Interviewer: What is the starting design, and how does it sit on its target?

The target is the HTH LytTR-type domain of RcoM 2, a heme-containing, CO-sensing transcriptional regulator from Paraburkholderia xenovorans: IPVYRKSRVILIDLKDIVRFQGDGHYTTIVTKDERYLSNLSLADLELRLDSSVYLRVHRSHIVSLPYAVELVKLDESVNLVMDDAEQTQVPVSRSRTAQLKELLGV

The starting design is an 87-residue minibinder: MSEAMEEFLERLREALVERLREAVGGGKLNKLILVSYEFPDGSELTNIIKVQEENPVEVSEEKVEEISEELAERTSELFDEFIRENQ

Predicted complex (target, then binder):
């Protein structure tokens, strides 16, 4: 049987990444055009990413601040609208709302 | 993950970052490198290698594809070597 080892290398420009979403065993990397899966946890990604650009806003979400569109206030909760293809609303934990507002200049 | 695999992944990171920088003419980079390798039993290892620097050089989509293919070939070579050394 021939030895078949398939490797793939995908270069994802950091400026193209809108957000990361954790779904248990995997993290989805979301760009404007495509989605990629990774075995790295959000905690691991948070350690590797520049926190002034990529902010963990919720236990299941890291967002790219340049892609943040607006904050939506629903009663006592805050969601962040992202500039991805679906214009996803990402929940923001209460402990992260003040930091997020400061970084966005609001 | 074993100590040998961890050391190998660090060496892989260094080799891929070096090749990427050479491919873009020594310019600064702001990229996330997603590397996957499929073992013969169908299992897959996925690792992310972050390269982030100030004032990165923009690269065309055609150049990105060329680099990705080169890095994938290099990744396969390094995994083959690692497997041989650890038999």
């Amino acid at each position: 049987i021939p030895v078949y080892r398939k490797s793939r290398v995908i270069l994802i420009d950091l400026k193209d990444i809108v957000r990361f979403q954790g779904d248990g065993h995997y993290t989805t990397i979301v760009t404007k055009d495509e989605r990629y899966l990774s075995n790295l946890s959000l905690a691991d990604l948070e350690l590797r990413l520049d926190s002034s650009v990529y902010l963990r806003v919720h236990r299941s979400h890291i967002v790219s601040l340049p892609y943040a569109v607006e904050l939506v206030k629903l009663d006592e909760s805050v969601n962040l609208v992202m500039d991805d293809a679906e214009q996803t609303q990402v929940p923001v934990s209460r402990s992260r709302t003040a930091q997020l507002k400061e970084l966005l200049g609001v | 993950m074993s100590e040998a695999m961890e050391e190998f992944l660090e060496r892989l990171r260094e080799a891929l970052v070096e090749r990427l920088r050479e491919a873009v003419g020594g310019g600064k980079l702001n990229k996330l490198i997603l590397v996957s390798y499929e073992f013969p039993d169908g299992s897959e290892l996925t690792n992310i290698i972050k390269v982030q620097e100030e004032n990165p050089v923009e690269v065309s989509e055609e150049k990105v594809e060329e680099i990705s293919e080169e890095l994938a070939e290099r990744t396969s070579e390094l995994f083959d070597e690692f497997i041989r050394e650890n038999q």

Designer: It has a helix, two strands and a second helix, and no reliable placement on the target. Every structure and binding outcome here comes from computation, not measurement.

Interviewer: Would you keep the N30L variant or drop it?

Designer: Drop it; predicted binding suffers. The change swaps a polar amide for a hydrophobic side chain in the binder's first strand. Neither version docks convincingly, so there are no trustworthy contacts to explain the difference.

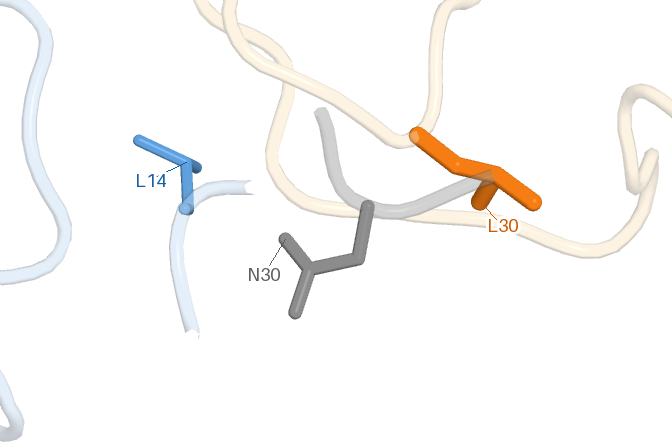
N30L near target L14, with the old side chain gray, the new one orange and target residues blue, as in all the close-ups. Here and below, any dashes link polar atoms that lie close in one sampled model; some don't hold up in repeat predictions, and the text doesn't count them.

Interviewer: Does E38I reduce the hold on the target?

Designer: Yes, the modelled hold is reduced. Isoleucine generally suits strands, but replacing this first-strand glutamate leaves the binder without a settled position.

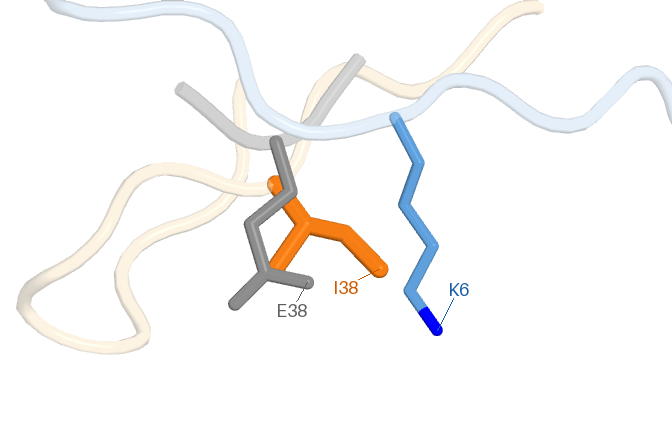
E38I, shown with target K6.

Interviewer: Does L20Q compromise recognition?

Designer: Yes, predicted recognition is compromised. A polar glutamine in the first helix might loosen the binder's own packing, though that is only a guess.

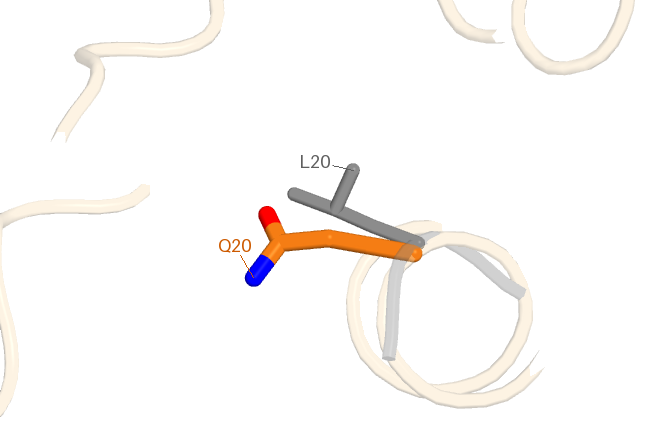
L20Q, with the old binder laid onto the new pose and no target residue close enough to draw.

Interviewer: Would you keep L32Q, L34S and S36F together?

Designer: Drop them; computed binding suffers. The first strand trades two leucines for polar residues and gains an aromatic ring. Docking stays uncertain, and no single change can be blamed.

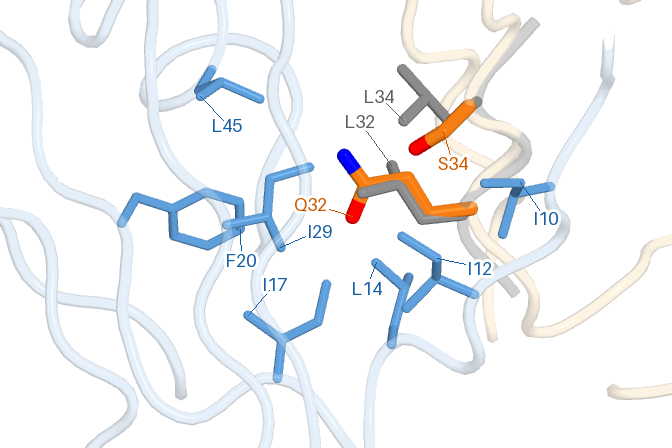
L32Q and L34S beside target I10, I12, L14, I17, F20, I29 and L45.

Interviewer: Does L71V loosen the binder's grip?

Designer: Yes, the predicted grip is weaker. Valine is shorter than leucine and less comfortable in a helix, which may matter here in the second helix, but the placement is too doubtful to tell.

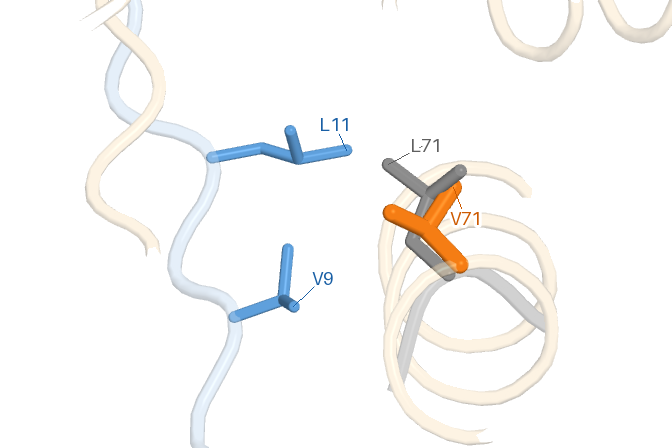
L71V, shown with target V9 and L11.

Interviewer: Is recognition compromised by N30Q, L71Y and D80E?

Designer: Yes, it is predicted to decline. The changes lengthen an amide in the first strand, and add a ring and lengthen an acid in the second helix. No dependable interface emerges.

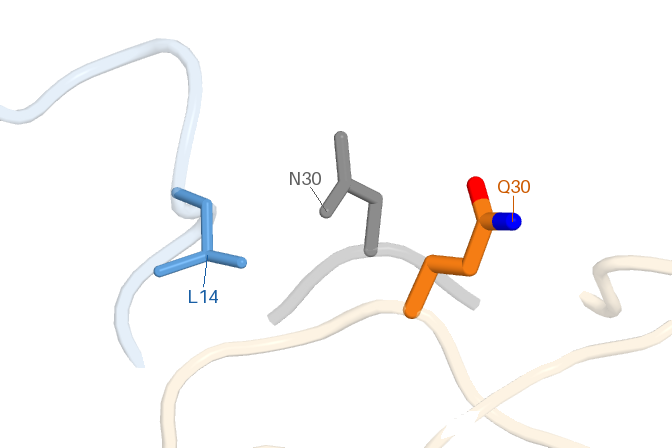
N30Q next to target L14.

Interviewer: Keep or drop the variant with Y37Q, A72G and I83Y?

Designer: Drop it; modelled binding suffers. The first strand loses a ring, while the second helix gains a ring and a flexible glycine. Glycine can destabilize a helix, but these effects cannot be separated, and the binder remains unplaced.

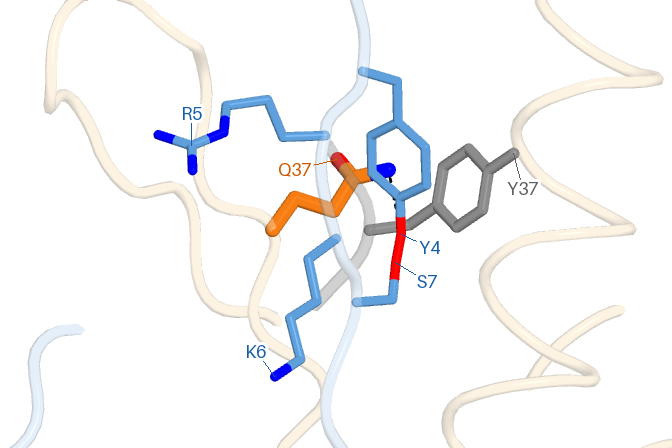
Y37Q with target Y4, R5, K6 and S7.

Interviewer: Does I33F reduce the hold?

Designer: Yes, the expected hold is reduced. This first-strand position stays hydrophobic and grows bulkier, without giving the binder a clear seat on the target.

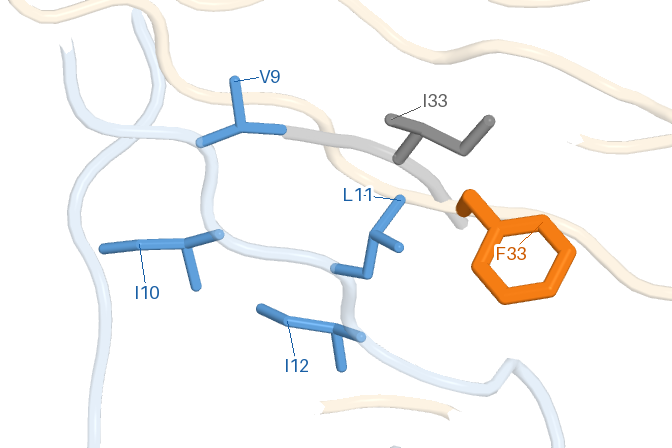
I33F alongside target V9, I10, L11 and I12.

Interviewer: Does I48E impair recognition?

Designer: Yes, computed recognition is poorer. A charge replaces a hydrophobic side chain in the second strand. Burying that charge would be costly, but the model is too unsure to show whether that happens.

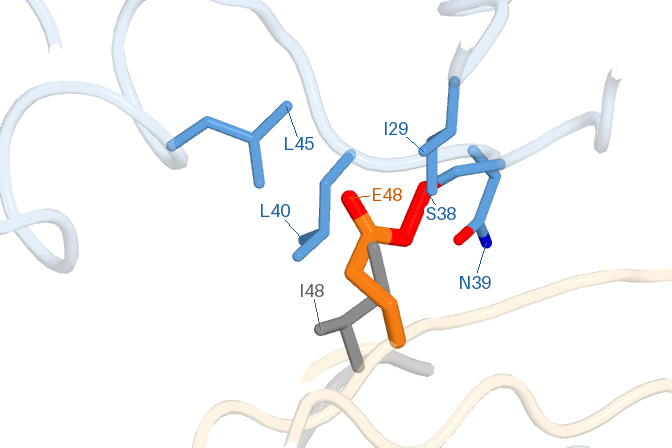
I48E with target I29, S38, N39, L40 and L45.

Interviewer: Would you keep S68M?

Designer: No; predicted binding suffers. The second helix exchanges a small hydroxyl for a long, nonpolar side chain, and there is still no credible docking to interpret.

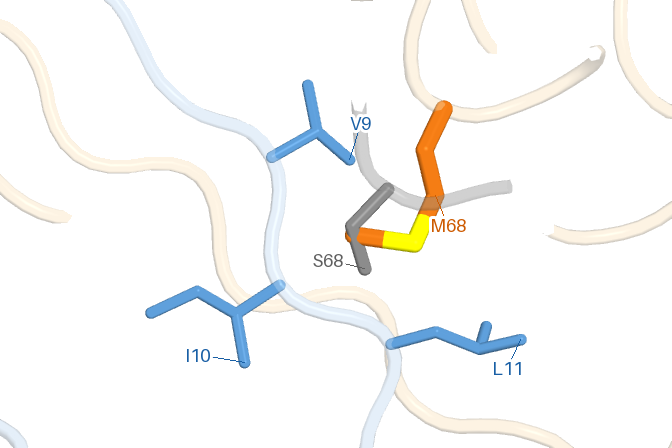
S68M near target V9, I10 and L11.

Interviewer: Does Q52R weaken the hold?

Designer: Yes, the modelled hold is weaker. Arginine brings a positive charge to the second strand, but no salt bridge can be trusted while the binder's position is unresolved.

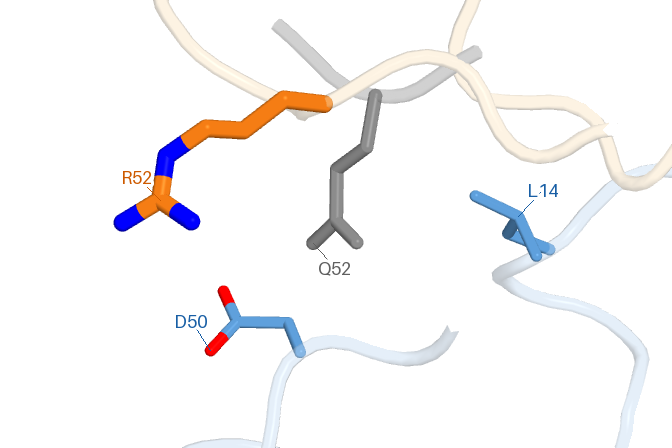
Q52R, shown with target L14 and D50.

Interviewer: Does L32I compromise recognition?

Designer: Yes, predicted recognition suffers. The change only moves a branch point in a first-strand side chain, and no firm contacts explain why that matters. The starting design is still the running best.

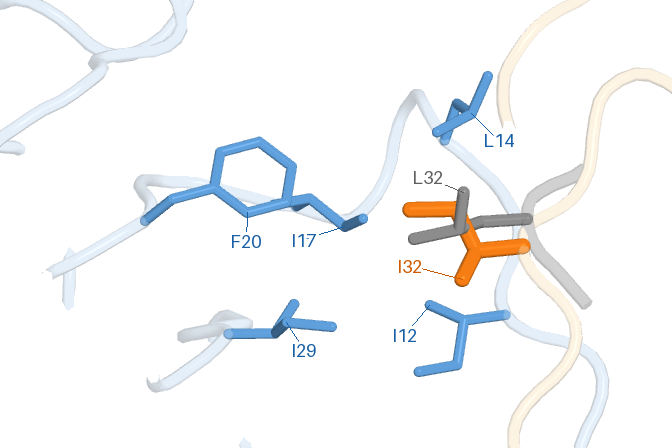
L32I with target I12, L14, I17, F20 and I29.

Interviewer: Would you keep K31L or drop it?

Designer: Keep it; predicted binding improves greatly, and this becomes the running best. The binder now has a defined position. Its first strand pairs with the target strand carrying I10 and I12, and its second helix rests against target S7 and L11.

The new leucine itself only grazes target I12, D13 and L14, so its contacts don't explain a gain this large. Replacing a flexible, charged lysine may help the binder's strand settle into a shape suited to pairing, but that is an inference.

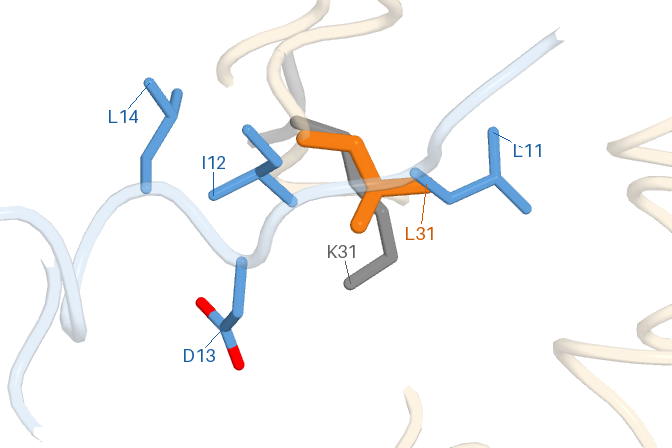
K31L beside target L11, I12, D13 and L14.

Interviewer: On that background, do N30L, V64T and T75I reduce the hold?

Designer: Yes, the predicted hold falls sharply, and the defined position is lost. In the running best, binder N30 lies against target L14 and makes a backbone hydrogen bond with it. In the second helix, binder V64 touches target L11, and binder T75 touches target S7.

The variant makes the side chain facing that L11 more polar and the one facing that S7 more hydrophobic, both plausible mismatches. N30L also fared poorly alone earlier, but I can't assign this loss to any one change.

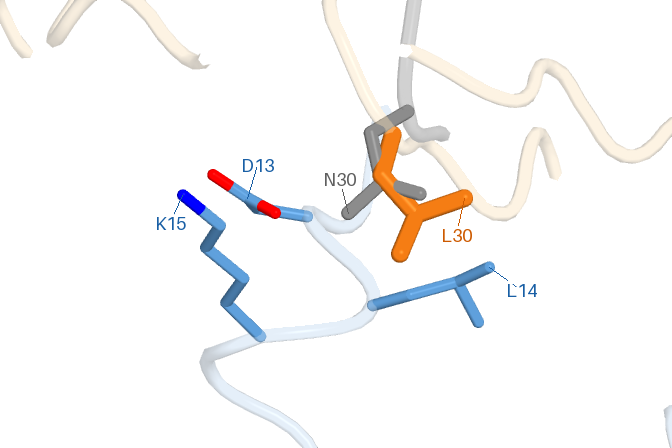
N30L with target D13, L14 and K15.

Interviewer: Do I48P, V64K and S76D compromise recognition?

Designer: No, modelled recognition improves, and all three carry forward. In the second strand, binder I48 touched target L40, L45 and R48; the proline retains L40 and R48. In the second helix, binder K64 still lies on target L11, as valine did, and adds a salt bridge to target D13. Lysine can do both because its charge sits at the end of a hydrocarbon stem.

Binder S76 hydrogen-bonded to target S7. The aspartate also does so, while resting against target K6 and bonding to the backbone of both residues. An acid plausibly suits this basic loop.

Elsewhere, binder S68 gains a hydrogen bond to the backbone of target V9. There are costs too: binder E61 approaches the like-charged target D13, and some hydrophobic packing goes, including binder L32 against target F20. Better charge pairing may outweigh these, but no change is tested alone.

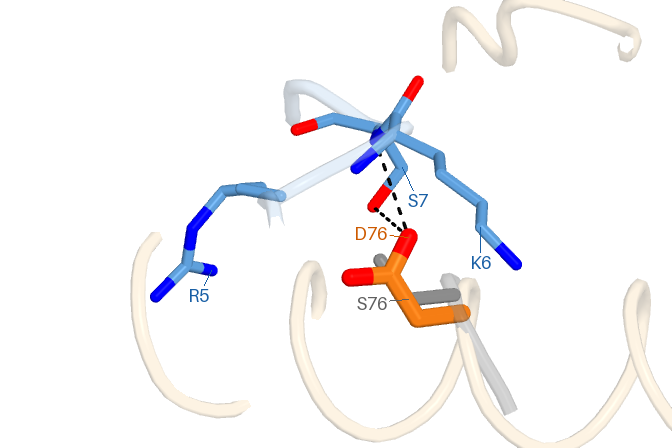
S76D with target R5, K6 and S7.

Interviewer: Would you keep L32F, Y37E and E44Y?

Designer: Drop them; computed binding suffers badly. Binder L32 pairs its backbone with target I12 and rests on target L14 and I17. Phenylalanine preserves all that and also reaches target I29 and L45. Binder position 37 moves from packing on target K6 to touching and hydrogen-bonding with target S7. In the second strand, binder position 44 trades a hydrogen bond to target N39 for contact with target L37.

Binder T46 also loses its packing on target L40, and its bond to target N39 shifts to the backbone. The rings may be displacing the binder's strands, though the cause can't be pinned on one change.

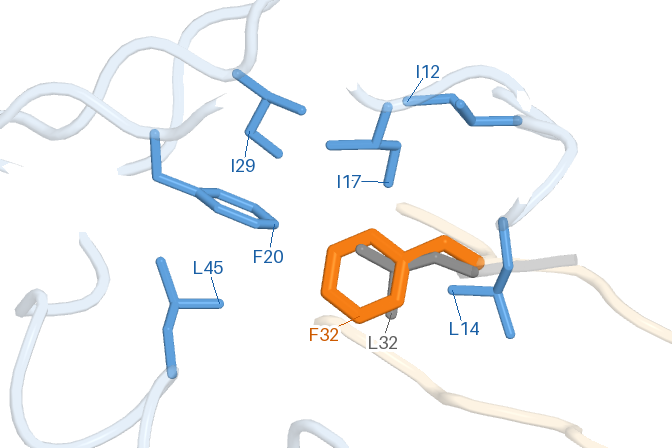
L32F among target I12, L14, I17, F20, I29 and L45.

Interviewer: Does L34A reduce the hold?

Designer: Yes, the predicted hold is reduced, so leucine stays. Both versions of this first-strand residue make the backbone hydrogen bond with target I10. But leucine packs against target I12, whereas alanine loses that contact and touches target L40. Binder L32 also slips off target L14. Despite some new second-strand contacts, I infer that a methyl group leaves this hydrophobic patch underfilled.

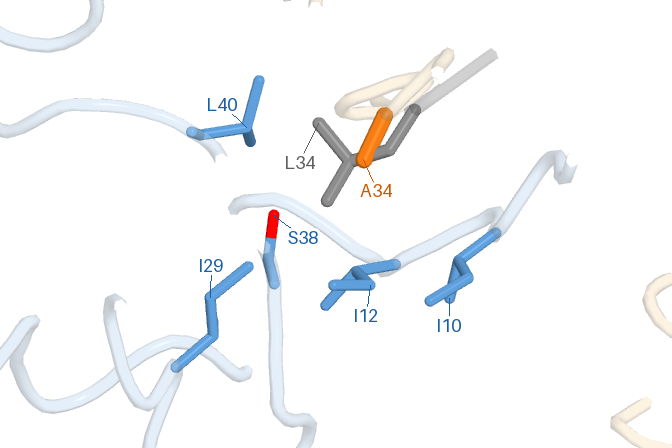
L34A with target I10, I12, I29, S38 and L40.

Interviewer: Does K50V compromise recognition?

Designer: No, predicted recognition improves, making this the running best. The second-strand lysine lay against target L14, while the valine sits against target R48 and L49. Valine favors strands, and it removes a positive charge from beside a target arginine and a hydrophobic patch, either of which could help.

The first strand appears to nestle in better as well: binder L32 gains contact with target I12 and F20, and binder L34 with target I29.

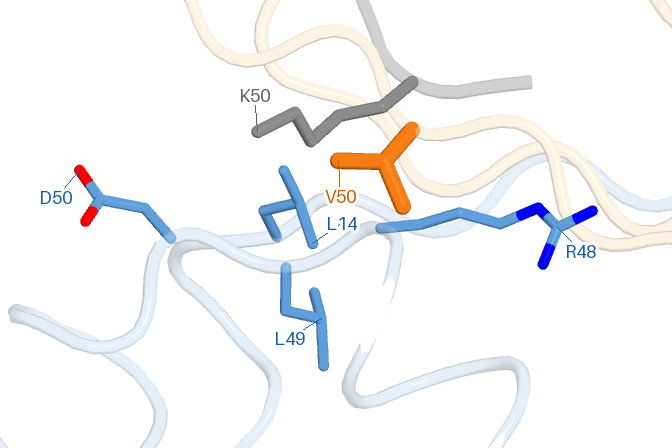
K50V near target L14, R48, L49 and D50.

Interviewer: Keep or drop L32W?

Designer: Drop it; modelled binding suffers heavily. Binder L32 sits among target I12, L14, I17 and F20. Tryptophan keeps the backbone bond to I12 but loses the packing against it, reaching instead to target I29 and L45. Meanwhile binder L34 loses target I12 and L40, and binder T46 also comes off that L40.

The large ring probably props its neighbors away from the surface. That would fit the phenylalanine variant too, although other changes accompanied it. Size can't explain the earlier isoleucine result, so shape may also matter.

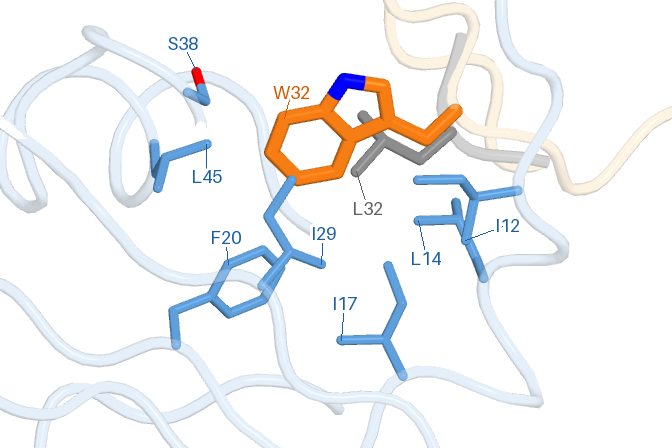
L32W among target I12, L14, I17, F20, I29, S38 and L45.

Interviewer: Which design is best overall?

Designer: The one carrying K31L, I48P, K50V, V64K and S76D. It has a confidently modelled interface and far better predicted binding than the start.

Its sequence is: MSEAMEEFLERLREALVERLREAVGGGKLNLLILVSYEFPDGSELTNPIVVQEENPVEVSEEKKEEISEELAERTDELFDEFIRENQ

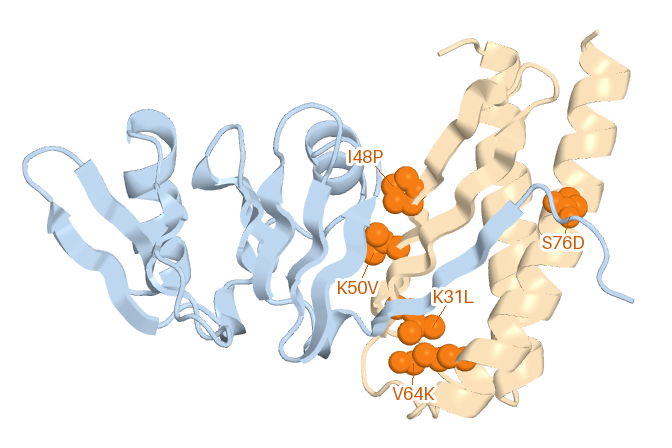
The final complex, with the target pale blue, the binder pale orange and side chains that differ from the start as orange spheres.

Interviewer: What does this target want from a binder?

Designer: The predictions favor a strand laid alongside the target's own. Binder positions 30, 32, 34, 36 and 38 make backbone hydrogen bonds with target L14, I12, I10, R8 and K6, respectively. Leucine at binder 31 is the change that brings this pose into view, though it contributes little direct contact.

For side chains, they favor leucines at binder 32 and 34 to fill the hydrophobic patch around target I12, I17, F20, I29 and L40. Compact nonpolar residues, binder P48 and V50, cover the adjoining target L40, L45, R48 and L49. On the other side of the paired strands, binder I33, V35, I67 and L71 cover target V9 and L11.

Around the edges, the final model pairs opposite charges: binder K64 with target D13, and binder E44, D76 and D80 with target R8, R5 and K6, respectively. Those pairings are less certain individually, since none is isolated by a variant.

The predictions argue against a bulky aromatic at binder 32, shrinking 34 to alanine, and lysine at 31 or 50. Touching more target residues is no advantage in these models when a side chain costs its neighbors their packing.